# Fitting a nanobody to a carrier domain

How do you grip a surface that is oily in one place and charged right beside it? That is our chemical problem: leucines, valines and phenylalanines that favor burial, bordered by acids, serines and an arginine that need water or a polar partner. The surface belongs to a carrier domain-containing protein from Betaproteobacteria.

Here is the target: MKNLAKQIIDEAIDEINADQDASGQIDKSSDTPLLSASSNVDSLALVRLLIAVERLVEEKTGKSVVVVDESAFESEQSPFTTVGALERHIETLLA

And here is our starting nanobody: QVQLQESGGGLVQAGGSLRLSCAASGTDISLSVVGWYRQAPGKERELVAGISDDGNIYYADSVKGRFTISRDNAKNTVYLQMNSLKPEDTAVYYCAVIEFNIEGNGNMYAYWGQGTQVTVSS

Predicted starting complex, target first:
Amino acid sequence: MKNLAKQIIDEAIDEINADQDASGQIDKSSDTPLLSASSNVDSLALVRLLIAVERLVEEKTGKSVVVVDESAFESEQSPFTTVGALERHIETLLA
Amino acid sequence: QVQLQESGGGLVQAGGSLRLSCAASGTDISLSVVGWYRQAPGKERELVAGISDDGNIYYADSVKGRFTISRDNAKNTVYLQMNSLKPEDTAVYYCAVIEFNIEGNGNMYAYWGQGTQVTVSS
Repeated sequence: MKNLAKQIIDEAIDEINADQDASGQIDKSSDTPLLSASSNVDSLALVRLLIAVERLVEEKTGKSVVVVDESAFESEQSPFTTVGALERHIETLLA
Repeated sequence: QVQLQESGGGLVQAGGSLRLSCAASGTDISLSVVGWYRQAPGKERELVAGISDDGNIYYADSVKGRFTISRDNAKNTVYLQMNSLKPEDTAVYYCAVIEFNIEGNGNMYAYWGQGTQVTVSS
């Protein structure tokens, strides 16, 4: 079974993809770009994805997390650049 | 610095209408994802409506056909027209402006207003 962070992200992607045409589909691979110059993901779709992640975390764990808020981290590596980066970020929020 | 000022909330009877405004300073909303969110007591915040920098628009299913988001780039202001209001729409409504730093570290920066209360009585 996939870990909980991956399960949440996959479900969030499915929700967003249900409203997207073929050109806007988000691939679930860890290396799929999200917030980067190489991404074809629309900025509003990305915001919607992150909000869906927040909701799904609450639904599955009862824990309230904030993803769409402050992105200032001690490192220069953003948690939003790829699906894999987001997964690692959610794993840290769930720990 | 970015500042967001919401206005237009209040108490209204079910079936009524309100128009929310969010005036922004310190950022250009035409270059950002802007939107309205709401949070009722004991609930997670919900994206109600959003506009991308390209003009794409999203509405939550619960408000489709009743709410209309718009922006006036010349006034740097985003609006939410809320019609056919229901008691279930009762919440604090927040505007948000989300900037993306694709060229830098790939981060995003979210700026939130302080919120405006909308209360819909039966």

Every structure and outcome we discuss is a model's prediction, untested at the bench. Numbering runs sequentially along each chain, with no antibody scheme. Each step changes the nanobody and is compared with the parent sequence, the best design up to that point.

## p.Asn56His/p.Phe100Thr/p.Asn107Gln

We begin with the binder carrying p.Asn56His/p.Phe100Thr/p.Asn107Gln, which is predicted to underperform the parent sequence. In CDR2, histidine gives up Asn56's hydrogen bond to target Asp42. In CDR3, glutamine gives up Asn107's bond to target Ser78, and Thr100 keeps target Leu35 but loses Ser43 and Leu46. Any of these could be responsible, and we keep none of the changes.

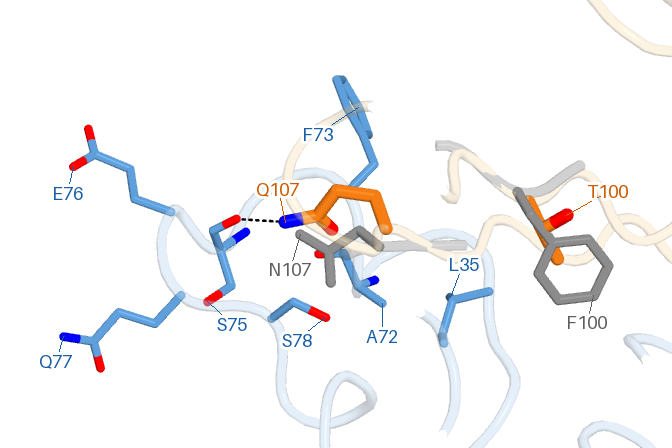
Here are p.Asn107Gln and p.Phe100Thr near target Leu35, Phe73 and Ser78, with old side chains gray, new ones orange and target residues blue. Only one of the repeated predictions is pictured each time, with dashes for its possible hydrogen bonds; the text goes by what most predictions agree on, which may be fewer bonds.

## p.Ala110Leu

With p.Ala110Leu, the modelled complex seems more loosely bound. The CDR3 alanine nestles against target Val68 and Asp69, sharing a backbone hydrogen bond with the latter. Leucine only grazes Val68, and framework Arg45 loses its bonds to target Glu54 and Val68. In this setting, the extra bulk may disturb the backbone pairing. Alanine stays.

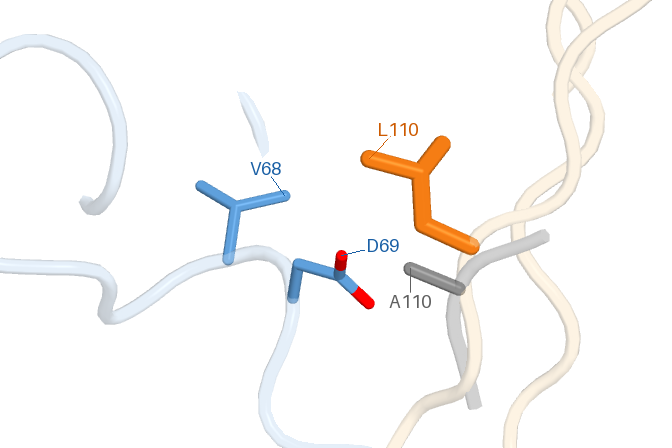
We see p.Ala110Leu beside target Val68 and Asp69.

## p.Asp53Glu/p.Tyr109Arg

Next, p.Asp53Glu/p.Tyr109Arg on the target: a probable improvement, by prediction. Glu53 in CDR2 preserves the hydrogen bond to target Ser43. In CDR3, a tyrosine that skims target Asp69 becomes an arginine lying against Glu70. A positive charge plausibly suits this acidic edge, though we cannot divide the credit. Both changes enter the parent sequence.

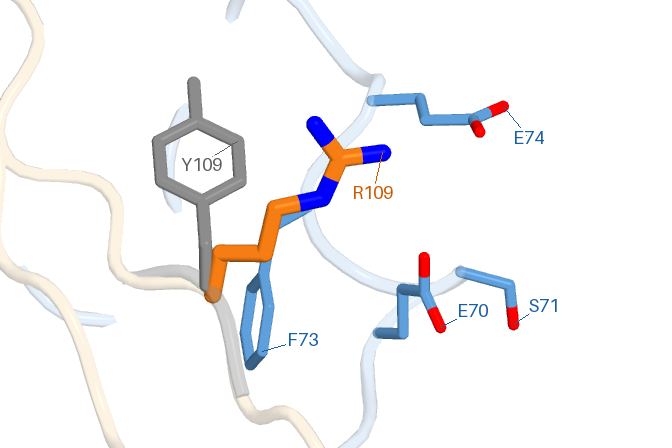
This is p.Tyr109Arg with target Glu70 and Phe73.

## p.Met108Trp

It seems that p.Met108Trp, placed in the parent sequence, is unfavorable to predicted binding. This CDR3 methionine sits among target Leu35, Leu50 and Phe80. Tryptophan adds Val47 and Val68, but the binder's Arg45 loses its bonds. Perhaps the rigid ring fits only by shifting the nanobody. We keep methionine.

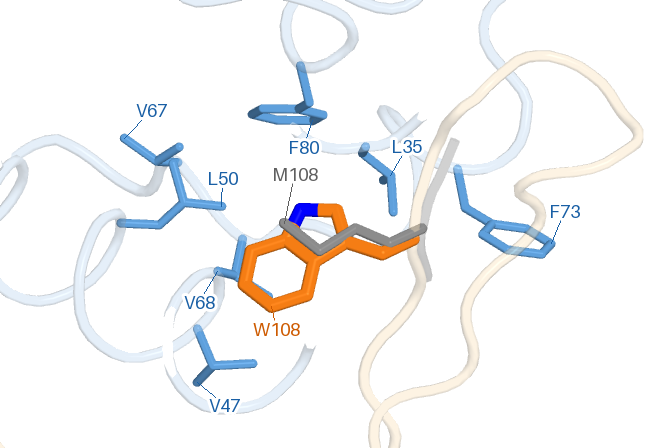
Here p.Met108Trp lies among target Leu35, Val47, Leu50, Val68 and Phe80.

## p.Ser52Arg

In the p.Ser52Arg variant, predicted recognition is far poorer than in the parent sequence. The CDR2 serine just brushes target Leu44. Arginine leans on it and forms a salt bridge with target Asp42, but the binder's Val33 and Glu53 both lose target Ser43. So long a side chain may crowd its neighbors away. Serine stays.

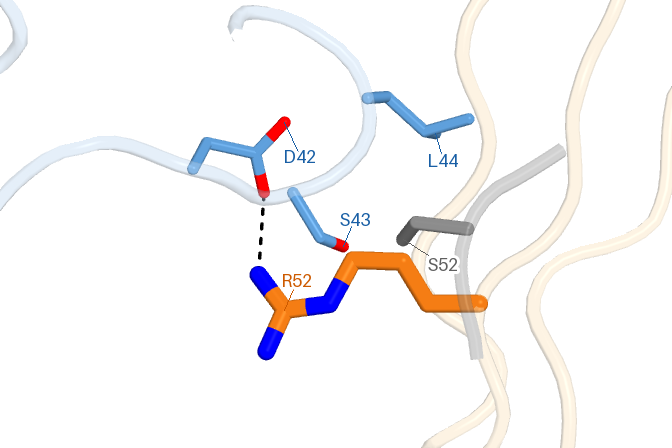
We see p.Ser52Arg beside target Asp42, Ser43 and Leu44.

## p.Glu53Lys

Now the binder carries p.Glu53Lys, and is expected to bind less well than the parent sequence. Glutamate's side-chain hydrogen bond to target Ser43 gives way to a backbone bond and simple contact. Lysine cannot accept a hydrogen bond through its side chain, which may matter even though the binder's Ser52 and Asn56 gain bonds to target Asp42. We retain glutamate.

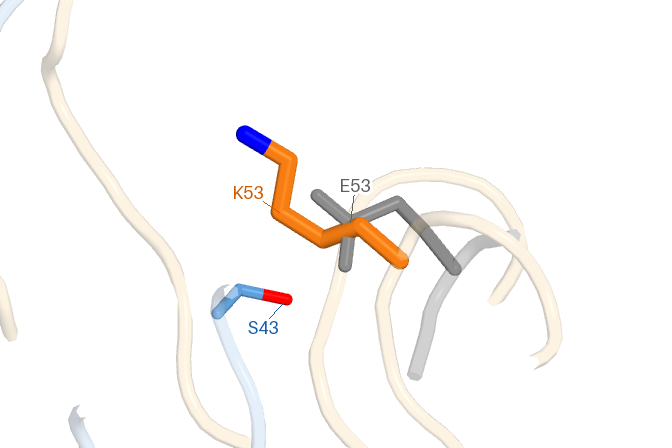
This is p.Glu53Lys next to target Ser43.

## p.Val33Phe/p.Arg109Asn

With p.Val33Phe/p.Arg109Asn, the computed complex looks looser. In CDR1, valine touches target Ser43, Leu44 and Val47, whereas the larger phenylalanine loses Ser43. Asn109 drops the positive charge and leaves target Glu70 for a faint touch on Ser71. Either change could hurt, and neither goes forward.

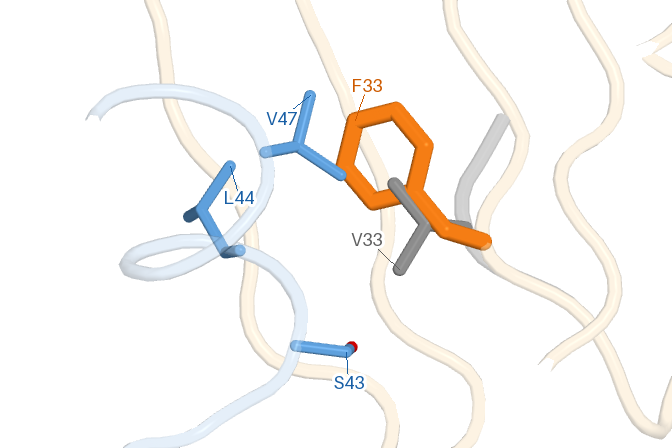
Here p.Val33Phe faces target Ser43, Leu44 and Val47.

## p.Tyr58Gln/p.Asn107Arg

For p.Tyr58Gln/p.Asn107Arg, the model points to a probable impairment. Gln58 in CDR2 keeps tyrosine's partners, target Leu44 and Arg48, and adds a hydrogen bond to the latter. Arg107 bonds to the backbone of target Phe73 but leaves Ser78. The new bonds apparently fail to repay what is lost, including framework Arg45's links. The parent sequence stands.

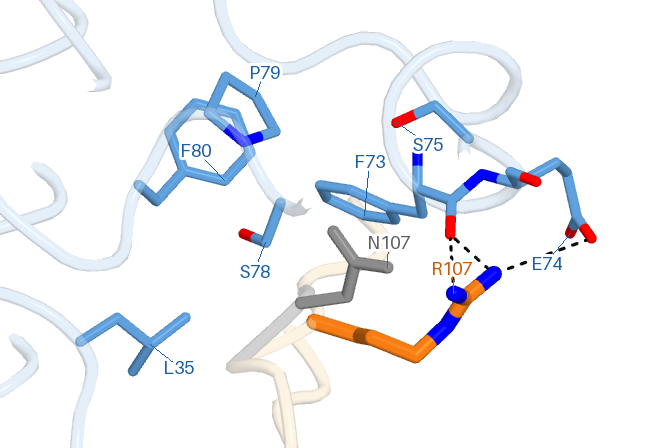
We see p.Asn107Arg near target Phe73, Ser78 and Phe80.

## p.Gly50Asp/p.Tyr58Arg/p.Phe100Met

Placed in the parent sequence, p.Gly50Asp/p.Tyr58Arg/p.Phe100Met appears unfavorable to modelled binding. Met100 keeps phenylalanine's contacts. In CDR2, Asp50 presses a charge against oily target Leu44, which glycine hardly reaches. Arg58 bonds to that leucine's backbone but sits near the like charge of target Arg48. Both placements look chemically awkward, though neither is isolated. We discard the set.

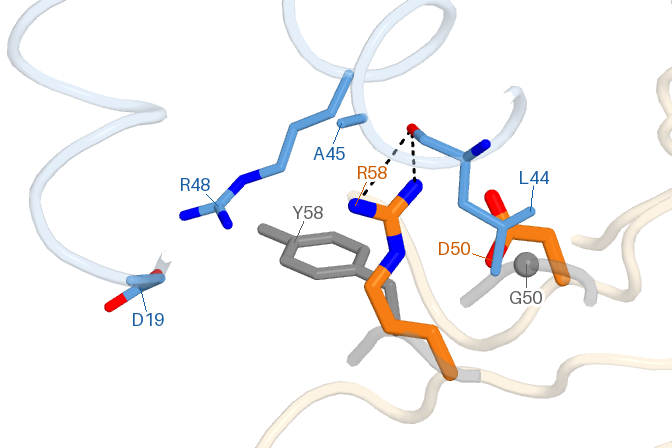
These are p.Tyr58Arg and p.Gly50Asp near target Leu44 and Arg48.

## p.Gly50Tyr/p.Asn107Met/p.Met108Leu

In the p.Gly50Tyr/p.Asn107Met/p.Met108Leu variant, computed recognition falls below that of the parent sequence. Tyr50, for all its size, only skims target Leu44 and Ile51. Met107 loses asparagine's close fit with target Phe73 and Ser78, and Leu108 trades target Leu50 for Val68. Added hydrophobicity seems of little use without fit, and we keep none of these.

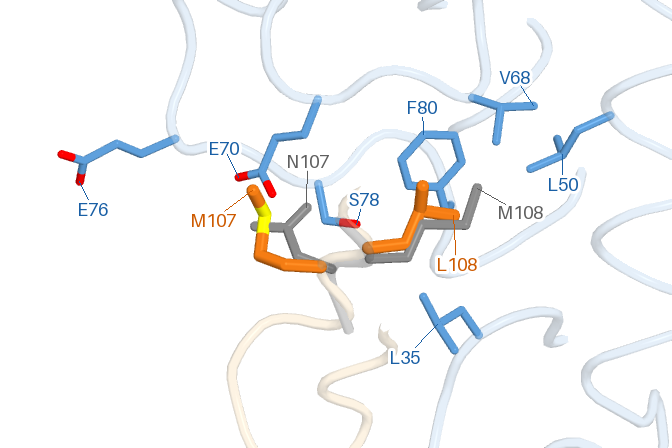
Here are p.Met108Leu and p.Asn107Met among target Leu35, Leu50, Val68, Ser78 and Phe80.

## p.Ser52Asn

Here the binder carries p.Ser52Asn, and is predicted to roughly match the parent sequence. Asparagine rests more fully on target Leu44 and hydrogen-bonds to Asp42 and Ser43. However, the binder's Asp54 now lies near target Asp42, and repulsion may offset the gain. The position seems to tolerate modest growth, but we stay with serine.

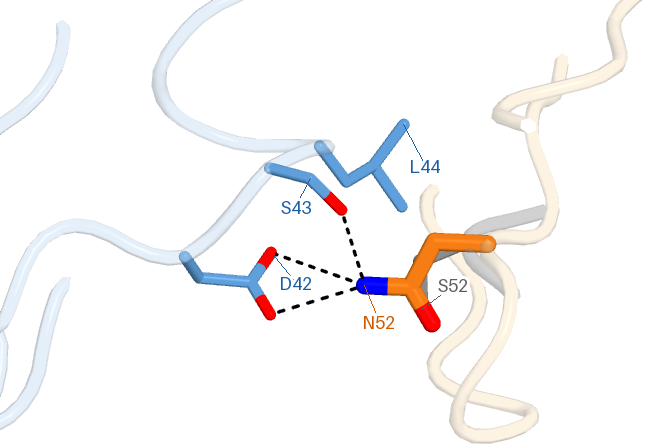
We see p.Ser52Asn with target Asp42, Ser43 and Leu44.

## p.Tyr58Leu

With p.Tyr58Leu, the predicted complex is much more loosely bound. Tyrosine spans target Leu44 and Arg48, while leucine holds only Arg48. Farther off, the binder's Arg45 and Trp112 lose target Val68. The broad ring probably matters in itself, since glutamine and arginine reach both partners and their variants also fall short. Tyrosine stays.

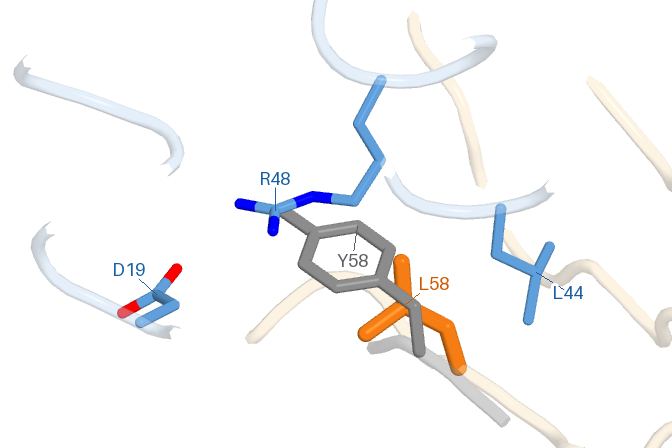
This is p.Tyr58Leu beside target Leu44 and Arg48.

## p.Glu53Thr/p.Tyr58Glu

For p.Glu53Thr/p.Tyr58Glu, the prediction is a likely setback. Thr53 still hydrogen-bonds to target Ser43. Glu58 keeps target Leu44 and forms a salt bridge with Arg48, but it approaches the like-charged target Asp42, as does the binder's Asp54. Repulsion and the missing ring may outweigh the bridge. We carry neither change forward.

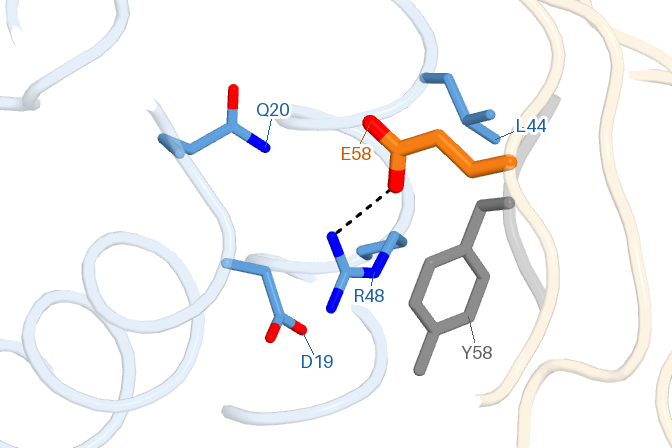
Here p.Tyr58Glu sits near target Leu44 and Arg48.

## p.Ile98Tyr/p.Gly106Leu/p.Ala110Leu

It seems that p.Ile98Tyr/p.Gly106Leu/p.Ala110Leu, all in CDR3, is favorable to predicted binding. Tyr98 takes over isoleucine's contact with target Val47. Leu106 preserves glycine's backbone hydrogen bond to target Ser78 and adds a side chain against Thr81. Leu110 rests on target Val68 but leaves Asp69, and framework Leu47 meets target Ile51.

Broader nonpolar contact may explain the gain, which comes despite Arg45 losing its bonds. Remember that p.Ala110Leu alone lowers predicted binding in the starting design, so it may depend on context or simply be carried by its companions. All three join the parent sequence.

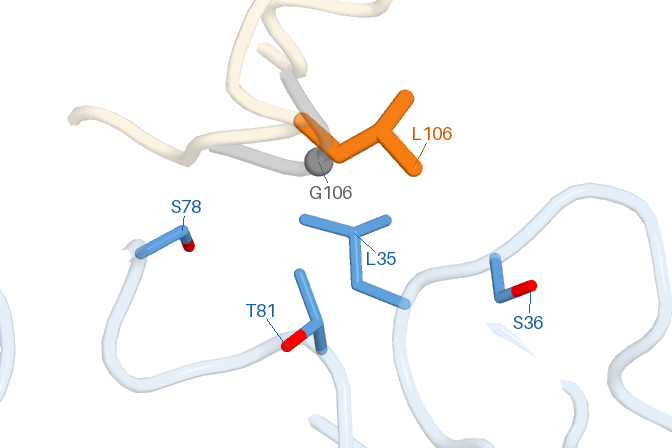
We see p.Gly106Leu near target Ser36, Ser78 and Thr81.

## p.Phe100Leu

In the p.Phe100Leu variant, predicted recognition improves over the parent sequence. Leucine makes lighter contact with target Leu35 and Ser43 than phenylalanine does, while the binder's Ile102 settles against Leu35. The smaller residue might let the loop relax, but the contacts do not really explain the gain. We adopt the change.

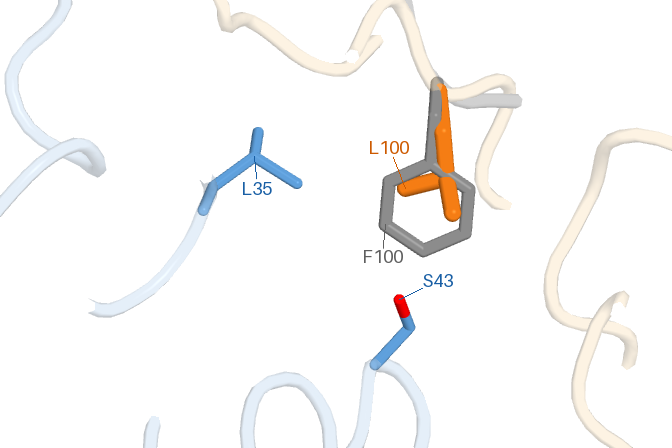
This is p.Phe100Leu beside target Leu35 and Ser43.

## p.Met108Ile

Now consider the binder carrying p.Met108Ile, which is expected to trail the parent sequence. Methionine here reaches target Leu46, Leu50, Val68 and Phe80. Isoleucine gains Leu35 but loses Leu46 and Leu50, and the binder's Leu106 slips off target Ser36. Taken with the tryptophan and leucine variants, this suggests a pocket suited to a long, flexible, unbranched chain. Methionine stays.

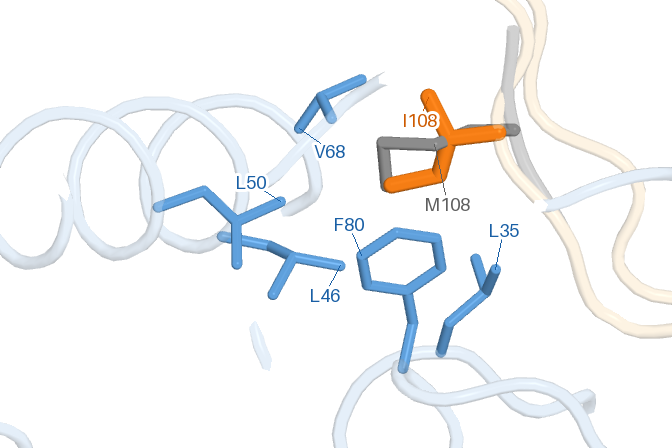
Here p.Met108Ile lies among target Leu35, Leu46, Leu50, Val68 and Phe80.

## The resulting design

Our best design carries p.Asp53Glu/p.Ile98Tyr/p.Phe100Leu/p.Gly106Leu/p.Tyr109Arg/p.Ala110Leu. It is predicted to bind far better than the start, with a confidently modelled interface.

Its sequence is: QVQLQESGGGLVQAGGSLRLSCAASGTDISLSVVGWYRQAPGKERELVAGISEDGNIYYADSVKGRFTISRDNAKNTVYLQMNSLKPEDTAVYYCAVYELNIEGNLNMRLYWGQGTQVTVSS

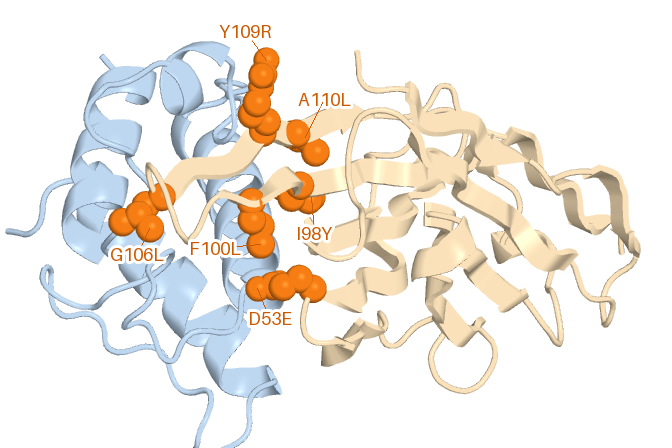
This is the whole final complex, with the target pale blue, the binder pale orange and side chains that differ from the start as orange spheres.

## What this target wants

The predictions favor well-fitted nonpolar contact at the center. The clearest preferences are the binder's Tyr58, its ring spanning target Leu44 and Arg48, and Met108, reaching among target Leu46, Leu50, Val68 and Phe80. Around them, the binder's Val33 and Tyr98 cover target Val47, Ile102 and Leu106 line the target loops around Ser36 and Thr81, and Leu110 meets target Val68. At binder position 100, leucine is favored over phenylalanine.

At the rim, the favored design supplies polar partners: Glu53 for target Ser43, Asn56 for target Asp42, Asn107 against target Ser78, and Arg109 in a salt bridge with target Glu70. These preferences, like those for Val33, Tyr98, Leu106 and Leu110, rest largely on combined changes and are less certain.

The predictions argue against a long side chain at binder position 52, lysine at 53, removing the ring at 58, and bulk or branching at 108. Above all, they discourage trading a good fit for an extra hydrogen bond or salt bridge.